# Fitting a Two-Helix Minibinder to a WD40 Repeat Protein

A tryptophan, with its broad double ring, is the landmark of this site on a WD40 repeat domain-containing protein from Cyanobacteriota. Facing it is a 78-residue minibinder, edited step by step, with each variant compared against the best so far, the working design. Every structure and binding outcome here is predicted by a model rather than measured.

The target: MKCSLASGCLDSSIWLWDMQEYTCLKVLQGHTSGIWSVAFSPILPNLSCLLGVEGFLLASGSDDQTIRLWDVRDGKCLKVLHGHTSRVCSVCFSPDGLTLISCSQDETIRLWDVRTGECIRILRGDRLYEGMNITGAIGLTEAQKTTLLALGAVEN

The starting binder, which the model cannot place with confidence: AIEELLPLMFLVTYEAKNALREFFEEYNKIINDDDDDDDDEKERELRRLFREFRKKLKEFEEKREKYEIEFKRRKRRA

## 1. What does a larger ring do at position 24?

With tryptophan in place of Phe24, on the binder's first helix, the design ranks about the same. The new ring lies against the target's Ile101 and Leu111, suitable nonpolar partners, but the ranking does not reward it and Phe24 stays.

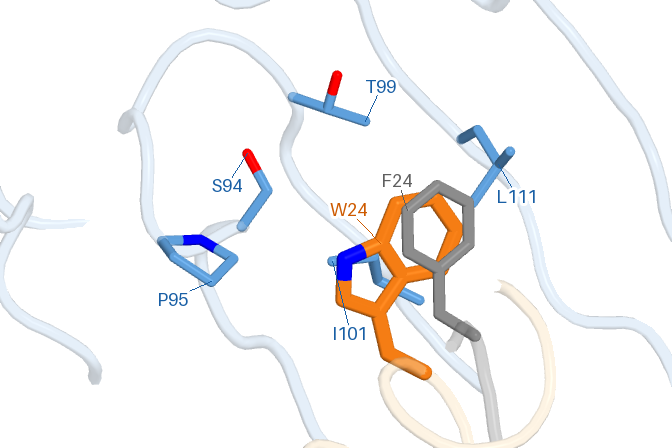
Tryptophan in place of Phe24 near Ile101 and Leu111, with the old side chain gray, the new one orange and target residues blue. Each close-up shows one of several predicted models, with close polar atoms joined by dashes; the discussion ignores those that don't recur across predictions.

## 2. How does a polar residue fare at position 10?

Glutamine in place of Phe10, also on the first helix, ranks higher and gives a new working design. The binder now has a credible pose, with Gln10 touching the target's Ser7. An amide may suit that polar neighbor better than a ring does, though this contact hardly explains the gain.

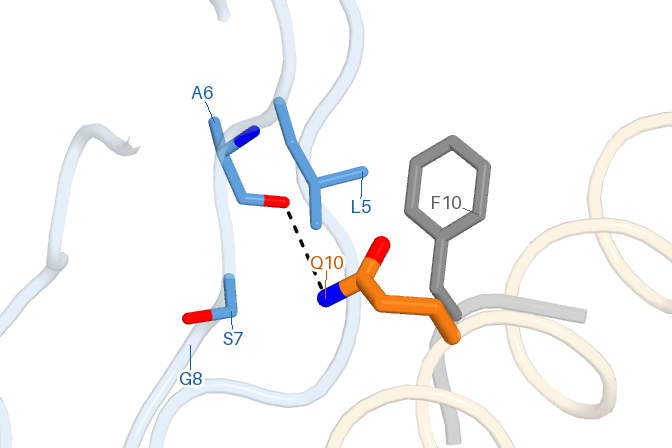
Glutamine in place of Phe10, beside target residues Leu5 to Gly8.

## 3. What does a hydroxyl do at position 23?

Tyrosine in place of Phe23 ranks lower. The original ring, on the first helix, rests against the target's Ile109, while the variant has no reliable placement. The added hydroxyl may be awkward beside a hydrocarbon side chain.

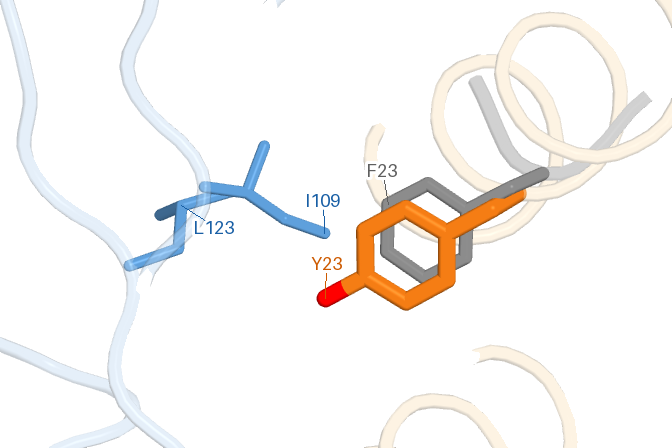
Tyrosine in place of Phe23, with the target's Ile109 and Leu123.

## 4. What happens when position 20 turns polar?

The design ranks far lower with glutamine in place of Leu20, and its pose becomes uncertain. This first-helix leucine nestles between two stretches of target strand, Ser90 to Cys92 and Ile101 to Cys103. An amide enclosed there would probably give up water without finding good hydrogen-bond partners.

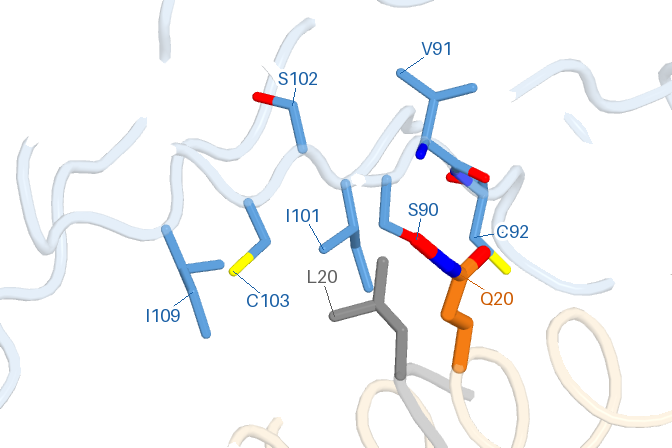
Glutamine in place of Leu20, among the target's Ser90 to Cys92 and Ile101 to Cys103.

## 5. How does a ring compare with a charge at position 47?

Phenylalanine in place of Arg47, on the second helix, ranks far lower. The arginine only grazes the target's Gly125 and Leu151, so lost contacts say little about why the variant cannot be placed. This edge of the interface may prefer a flexible, polar side chain.

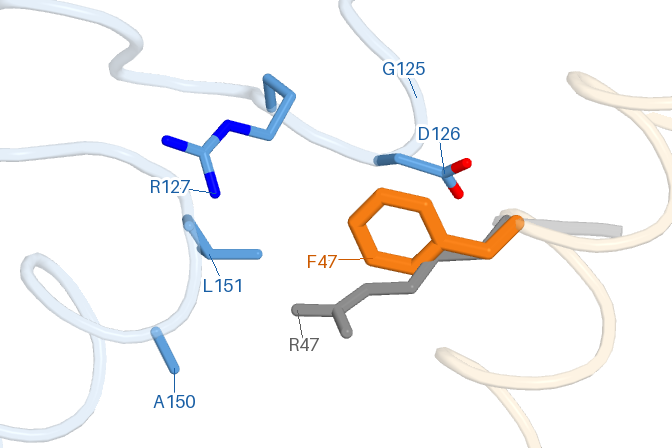
Phenylalanine in place of Arg47, overlaid on the earlier pose near the target's Gly125 and Leu151.

## 6. What comes of editing positions 24, 43, 50 and 64?

Proline in place of Phe24, lysine in place of Glu43, methionine in place of Phe50 and lysine in place of Arg64 together rank far lower, with no dependable pose.

In the working design, Phe24 meets the target's Ile101 and Leu111. On the second helix, Glu43 has no lasting partner, Phe50 covers the target's Ile109 and Leu123 to Gly125, and Arg64 lies against Trp36 while hydrogen bonding to the backbone of Ile35 and Trp36. Proline tends to disrupt helices, but no single edit can be blamed.

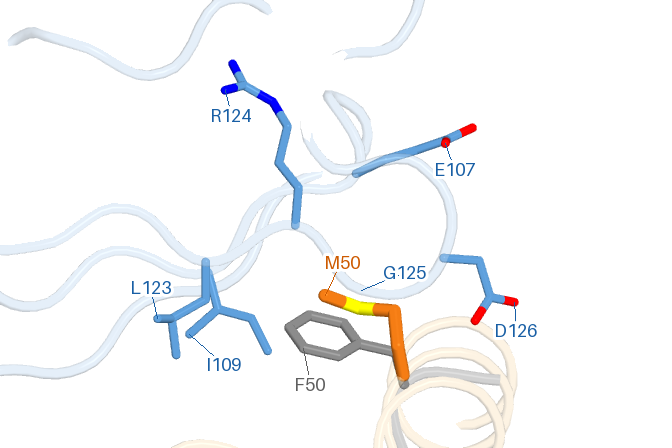
Methionine in place of Phe50, overlaid on the earlier pose by the target's Ile109 and Leu123 to Gly125.

## 7. What does a flexible chain do at position 53?

Methionine in place of Phe53 ranks lower, leaving the binder's position in doubt. From the second helix, the phenylalanine presses against the target's Cys103 and Ile109. Both side chains are nonpolar, so the ring's flat, rigid shape is probably what counts.

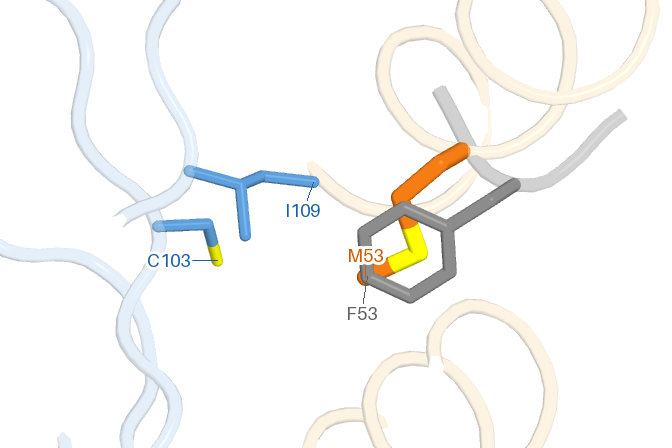
Methionine in place of Phe53, with the target's Cys103 and Ile109.

## 8. How does an acid fare at position 23?

Glutamate in place of Phe23 ranks far lower, and the model cannot settle on a pose. The edit trades a ring against the target's Ile109 for a charge that is costly to bury. Taken with step 3, this suggests that the more polar the replacement, the poorer the fit.

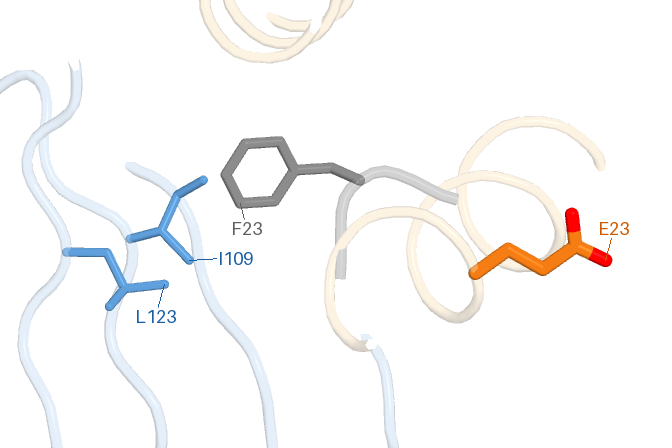
Glutamate in place of Phe23, overlaid on the earlier pose near the target's Ile109 and Leu123.

## 9. What happens with aliphatic residues at positions 27 and 50?

With valine in place of Tyr27 and leucine in place of Phe50, the design ranks far lower and lacks a trustworthy pose. Both original rings, one from each helix, touch the target's Leu123, and Phe50 also reaches Ile109, Arg124 and Gly125. Shrinking both may leave this patch poorly covered, though their effects cannot be separated.

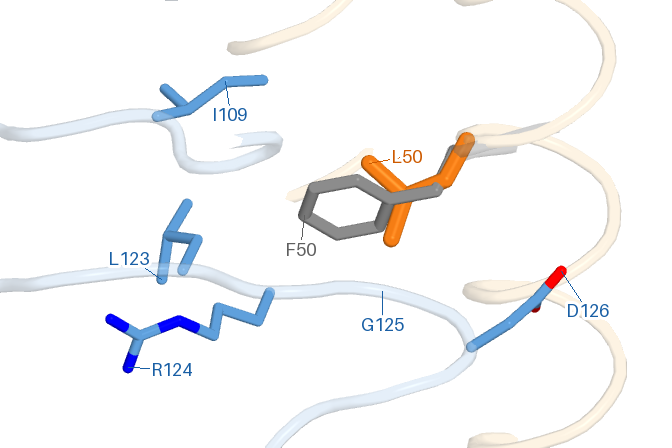
Leucine in place of Phe50, overlaid on the earlier pose beside the target's Ile109 and Leu123 to Gly125.

## 10. What does removing the charge at position 17 do?

Methionine in place of Lys17, on the first helix, ranks about level. The lysine hydrogen bonds to the backbone of the target's Val38 and touches Ala39, whereas methionine keeps Ala39, loses the bond and adds Cys92. The exchange appears even, and Lys17 stays.

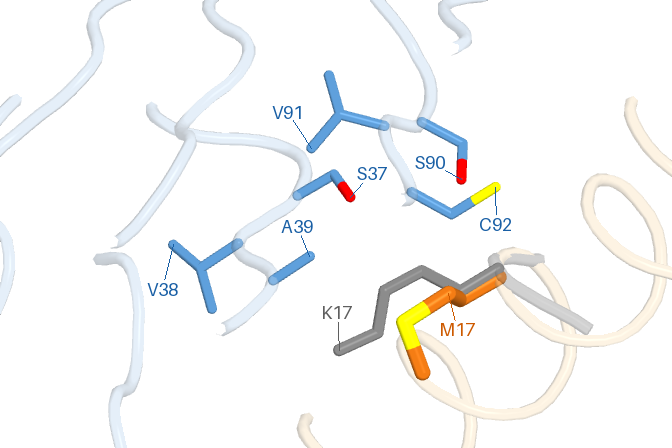
Methionine in place of Lys17, near the target's Val38, Ala39 and Cys92.

## 11. How does a shorter side chain fare at position 20?

Valine in place of Leu20 ranks lower, again without a firm pose. Valine is nonpolar, which may be why it costs less than glutamine. It probably falls short of the target's Val91, Cys92 and Ile101, however, and is less comfortable in a helix.

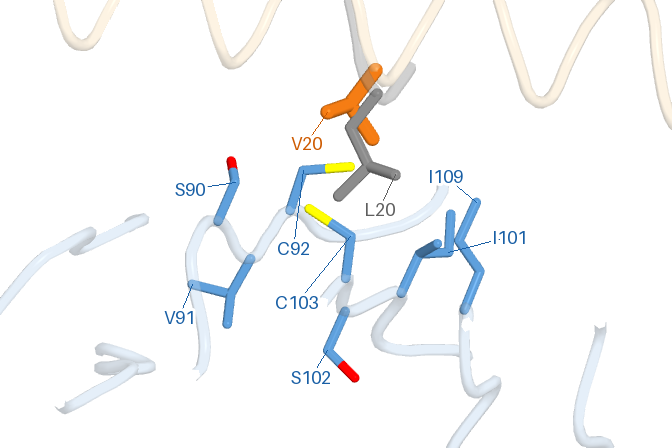
Valine in place of Leu20, overlaid on the earlier pose among the target's Ser90 to Cys92 and Ile101 to Cys103.

## 12. What does a branched residue do at position 9?

Isoleucine in place of Met9, on the first helix, ranks higher and is carried forward. Neither residue keeps steady contact with the target. Elsewhere, the binder's Glu43 reaches Leu151, its Glu61 meets Gln105, and its Arg47 hydrogen bonds to the backbone of Gly125. The effect seems indirect, and the contacts do not reveal its cause.

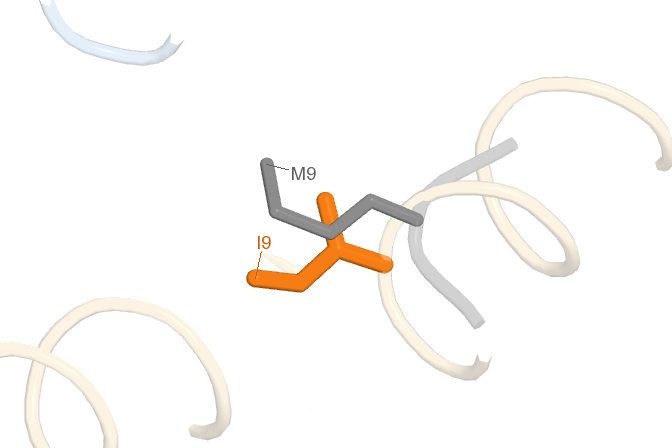
Isoleucine in place of Met9, with no target residue close enough to draw.

## 13. What comes of editing positions 24 and 65?

Tyrosine in place of Phe24 and methionine in place of Glu65 rank higher together, and both enter the working design. Tyr24 keeps the target's Ile101 and Leu111 and adds Ser94, a plausible neighbor for a hydroxyl. On the second helix, Met65 stays against the target's Trp36 but gives up glutamate's salt bridge to Arg87. The binder's Arg47 also loses its backbone bond. Better packing may outweigh these losses, though neither edit can take the credit alone.

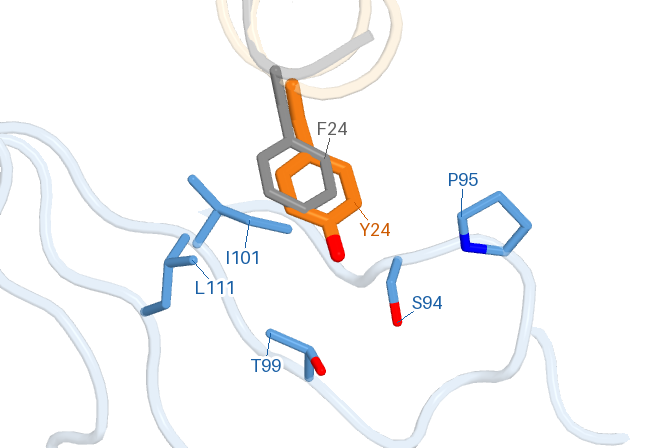
Tyrosine in place of Phe24, with the target's Ser94, Ile101 and Leu111.

## 14. What happens when rings and polar residues trade positions?

Phenylalanine in place of Arg21, glutamine in place of Tyr27, glutamate in place of Phe50 and tyrosine in place of Arg64 rank far lower as a set, with no convincing pose.

The binder's Arg21 only brushes the target's Cys92, but the others have more to lose. Tyr27 touches Leu123 and now hydrogen bonds to Arg121, Phe50 covers Ile109 and Leu123, and Arg64 bonds to the backbone at Ile35 and Trp36. Polar groups on the nonpolar patch are one possible cause among several.

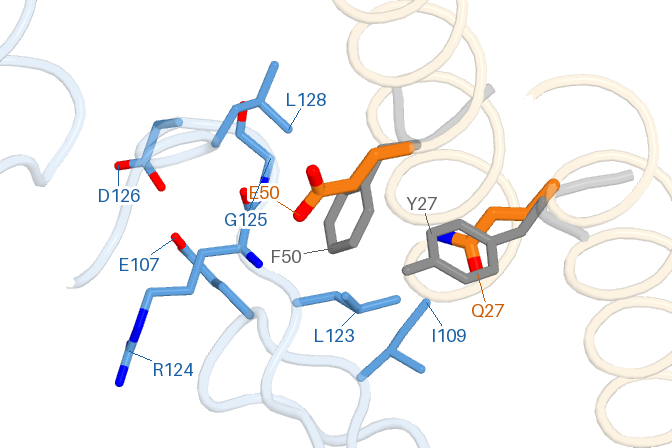
Glutamate in place of Phe50 and glutamine in place of Tyr27, overlaid on the earlier pose near the target's Ile109, Leu123 and Arg124.

## 15. What does a longer side chain do at position 16?

The design ranks higher with methionine in place of Ala16, and this first-helix edit is kept. Like alanine, methionine only skims the target's Ser90. Meanwhile the binder's Phe60 gains Trp36 and Cys89, its Leu20 loses Ile109, and its Glu61 leaves Trp36. The longer chain may help by shifting how the helices sit.

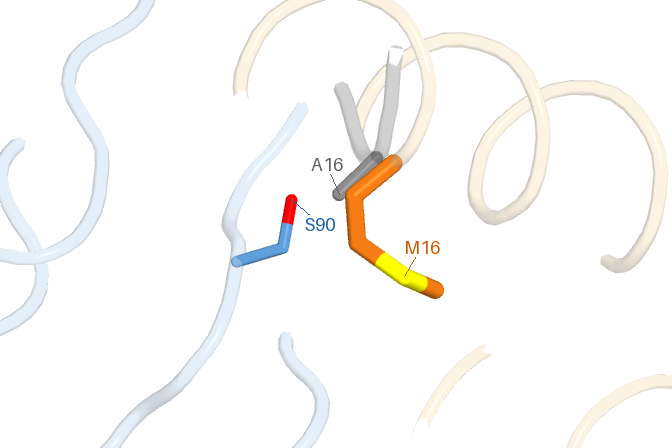
Methionine in place of Ala16, beside the target's Ser90.

## 16. What comes of reworking the second helix?

Glutamine in place of Arg47, leucine in place of Phe50, methionine in place of Arg54 and alanine in place of Glu61 rank higher together and are all kept.

Met54 lies along the target's Glu107, Thr108 and Ile109, where arginine only skimmed Glu107 and Gly125. Leu50 retains the ring's partners except Leu128. Ala61 sits against Trp36 and Gln105, replacing glutamate's Cys89 contact and Arg87 salt bridge. Gln47 merely grazes Gly125, where arginine had regained its backbone bond. Elsewhere, the binder's Met16 gains Trp36, Leu20 recovers Ile109 and Tyr27 adds Leu111, while Phe60 loses its new contacts.

Closer nonpolar packing may explain the shared gain. Leu50 also appeared in step 9, which casts suspicion on Val27 there, although the surrounding sequence differs.

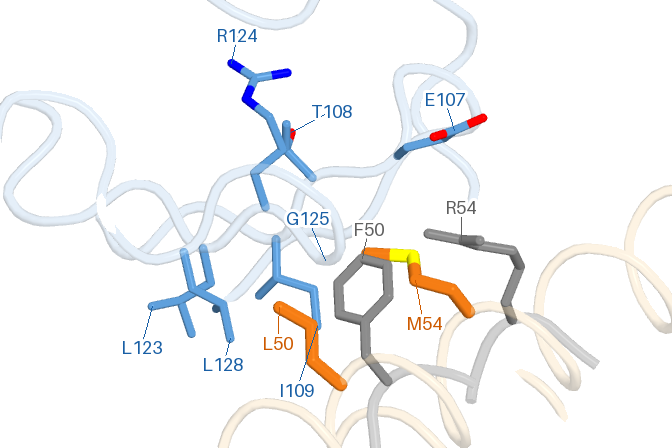
Leucine in place of Phe50 and methionine in place of Arg54, with the target's Glu107 to Ile109 and Leu123 to Gly125.

## What this target wants from a binder

The design from step 16 is the best overall, ranking far higher than the start, with a confidently predicted interface.

Its sequence: AIEELLPLIQLVTYEMKNALREFYEEYNKIINDDDDDDDDEKERELQRLLREFMKKLKEFAEKRMKYEIEFKRRKRRA

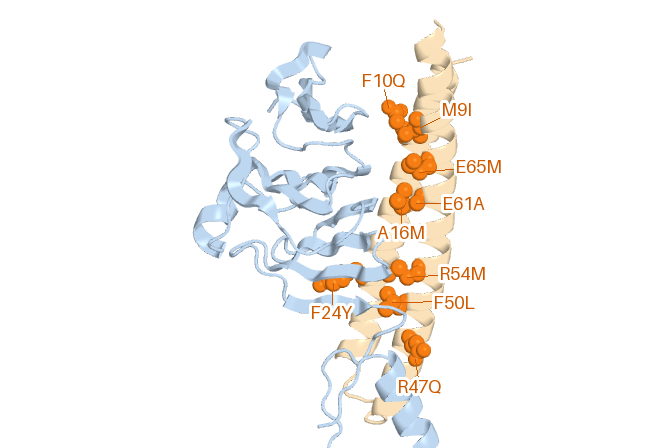
The final complex, with the target pale blue, the binder pale orange and side chains that differ from the start as orange spheres.

The predictions favor a nonpolar core laid across the target's strands. Single edits support leucine at binder position 20, among Val91, Cys92 and Ile101, and phenylalanine at 23 and 53, against Ile109. The binder's Tyr24, Tyr27, Leu50, Met54 and Leu57 extend that surface, though their individual contributions are not isolated.

Around the target's Trp36, the favored design places Met16, Ala61, Met65 and Arg64, while its Glu68 and Phe71 reach the target's Leu10. Hydrogen bonds come from Arg64 and Lys17 to the target backbone and from Tyr27 to Arg121, although methionine serves about as well at 17. The predictions also prefer Ile9 and Gln10 on the binder, outside the main interface.

They disfavor polar or shorter side chains at position 20, a hydroxyl or charge at 23, methionine at 53 and phenylalanine at 47. Every variant that replaces Tyr27 or Arg64 also ranks far lower, always alongside other edits, so both are prudent to keep.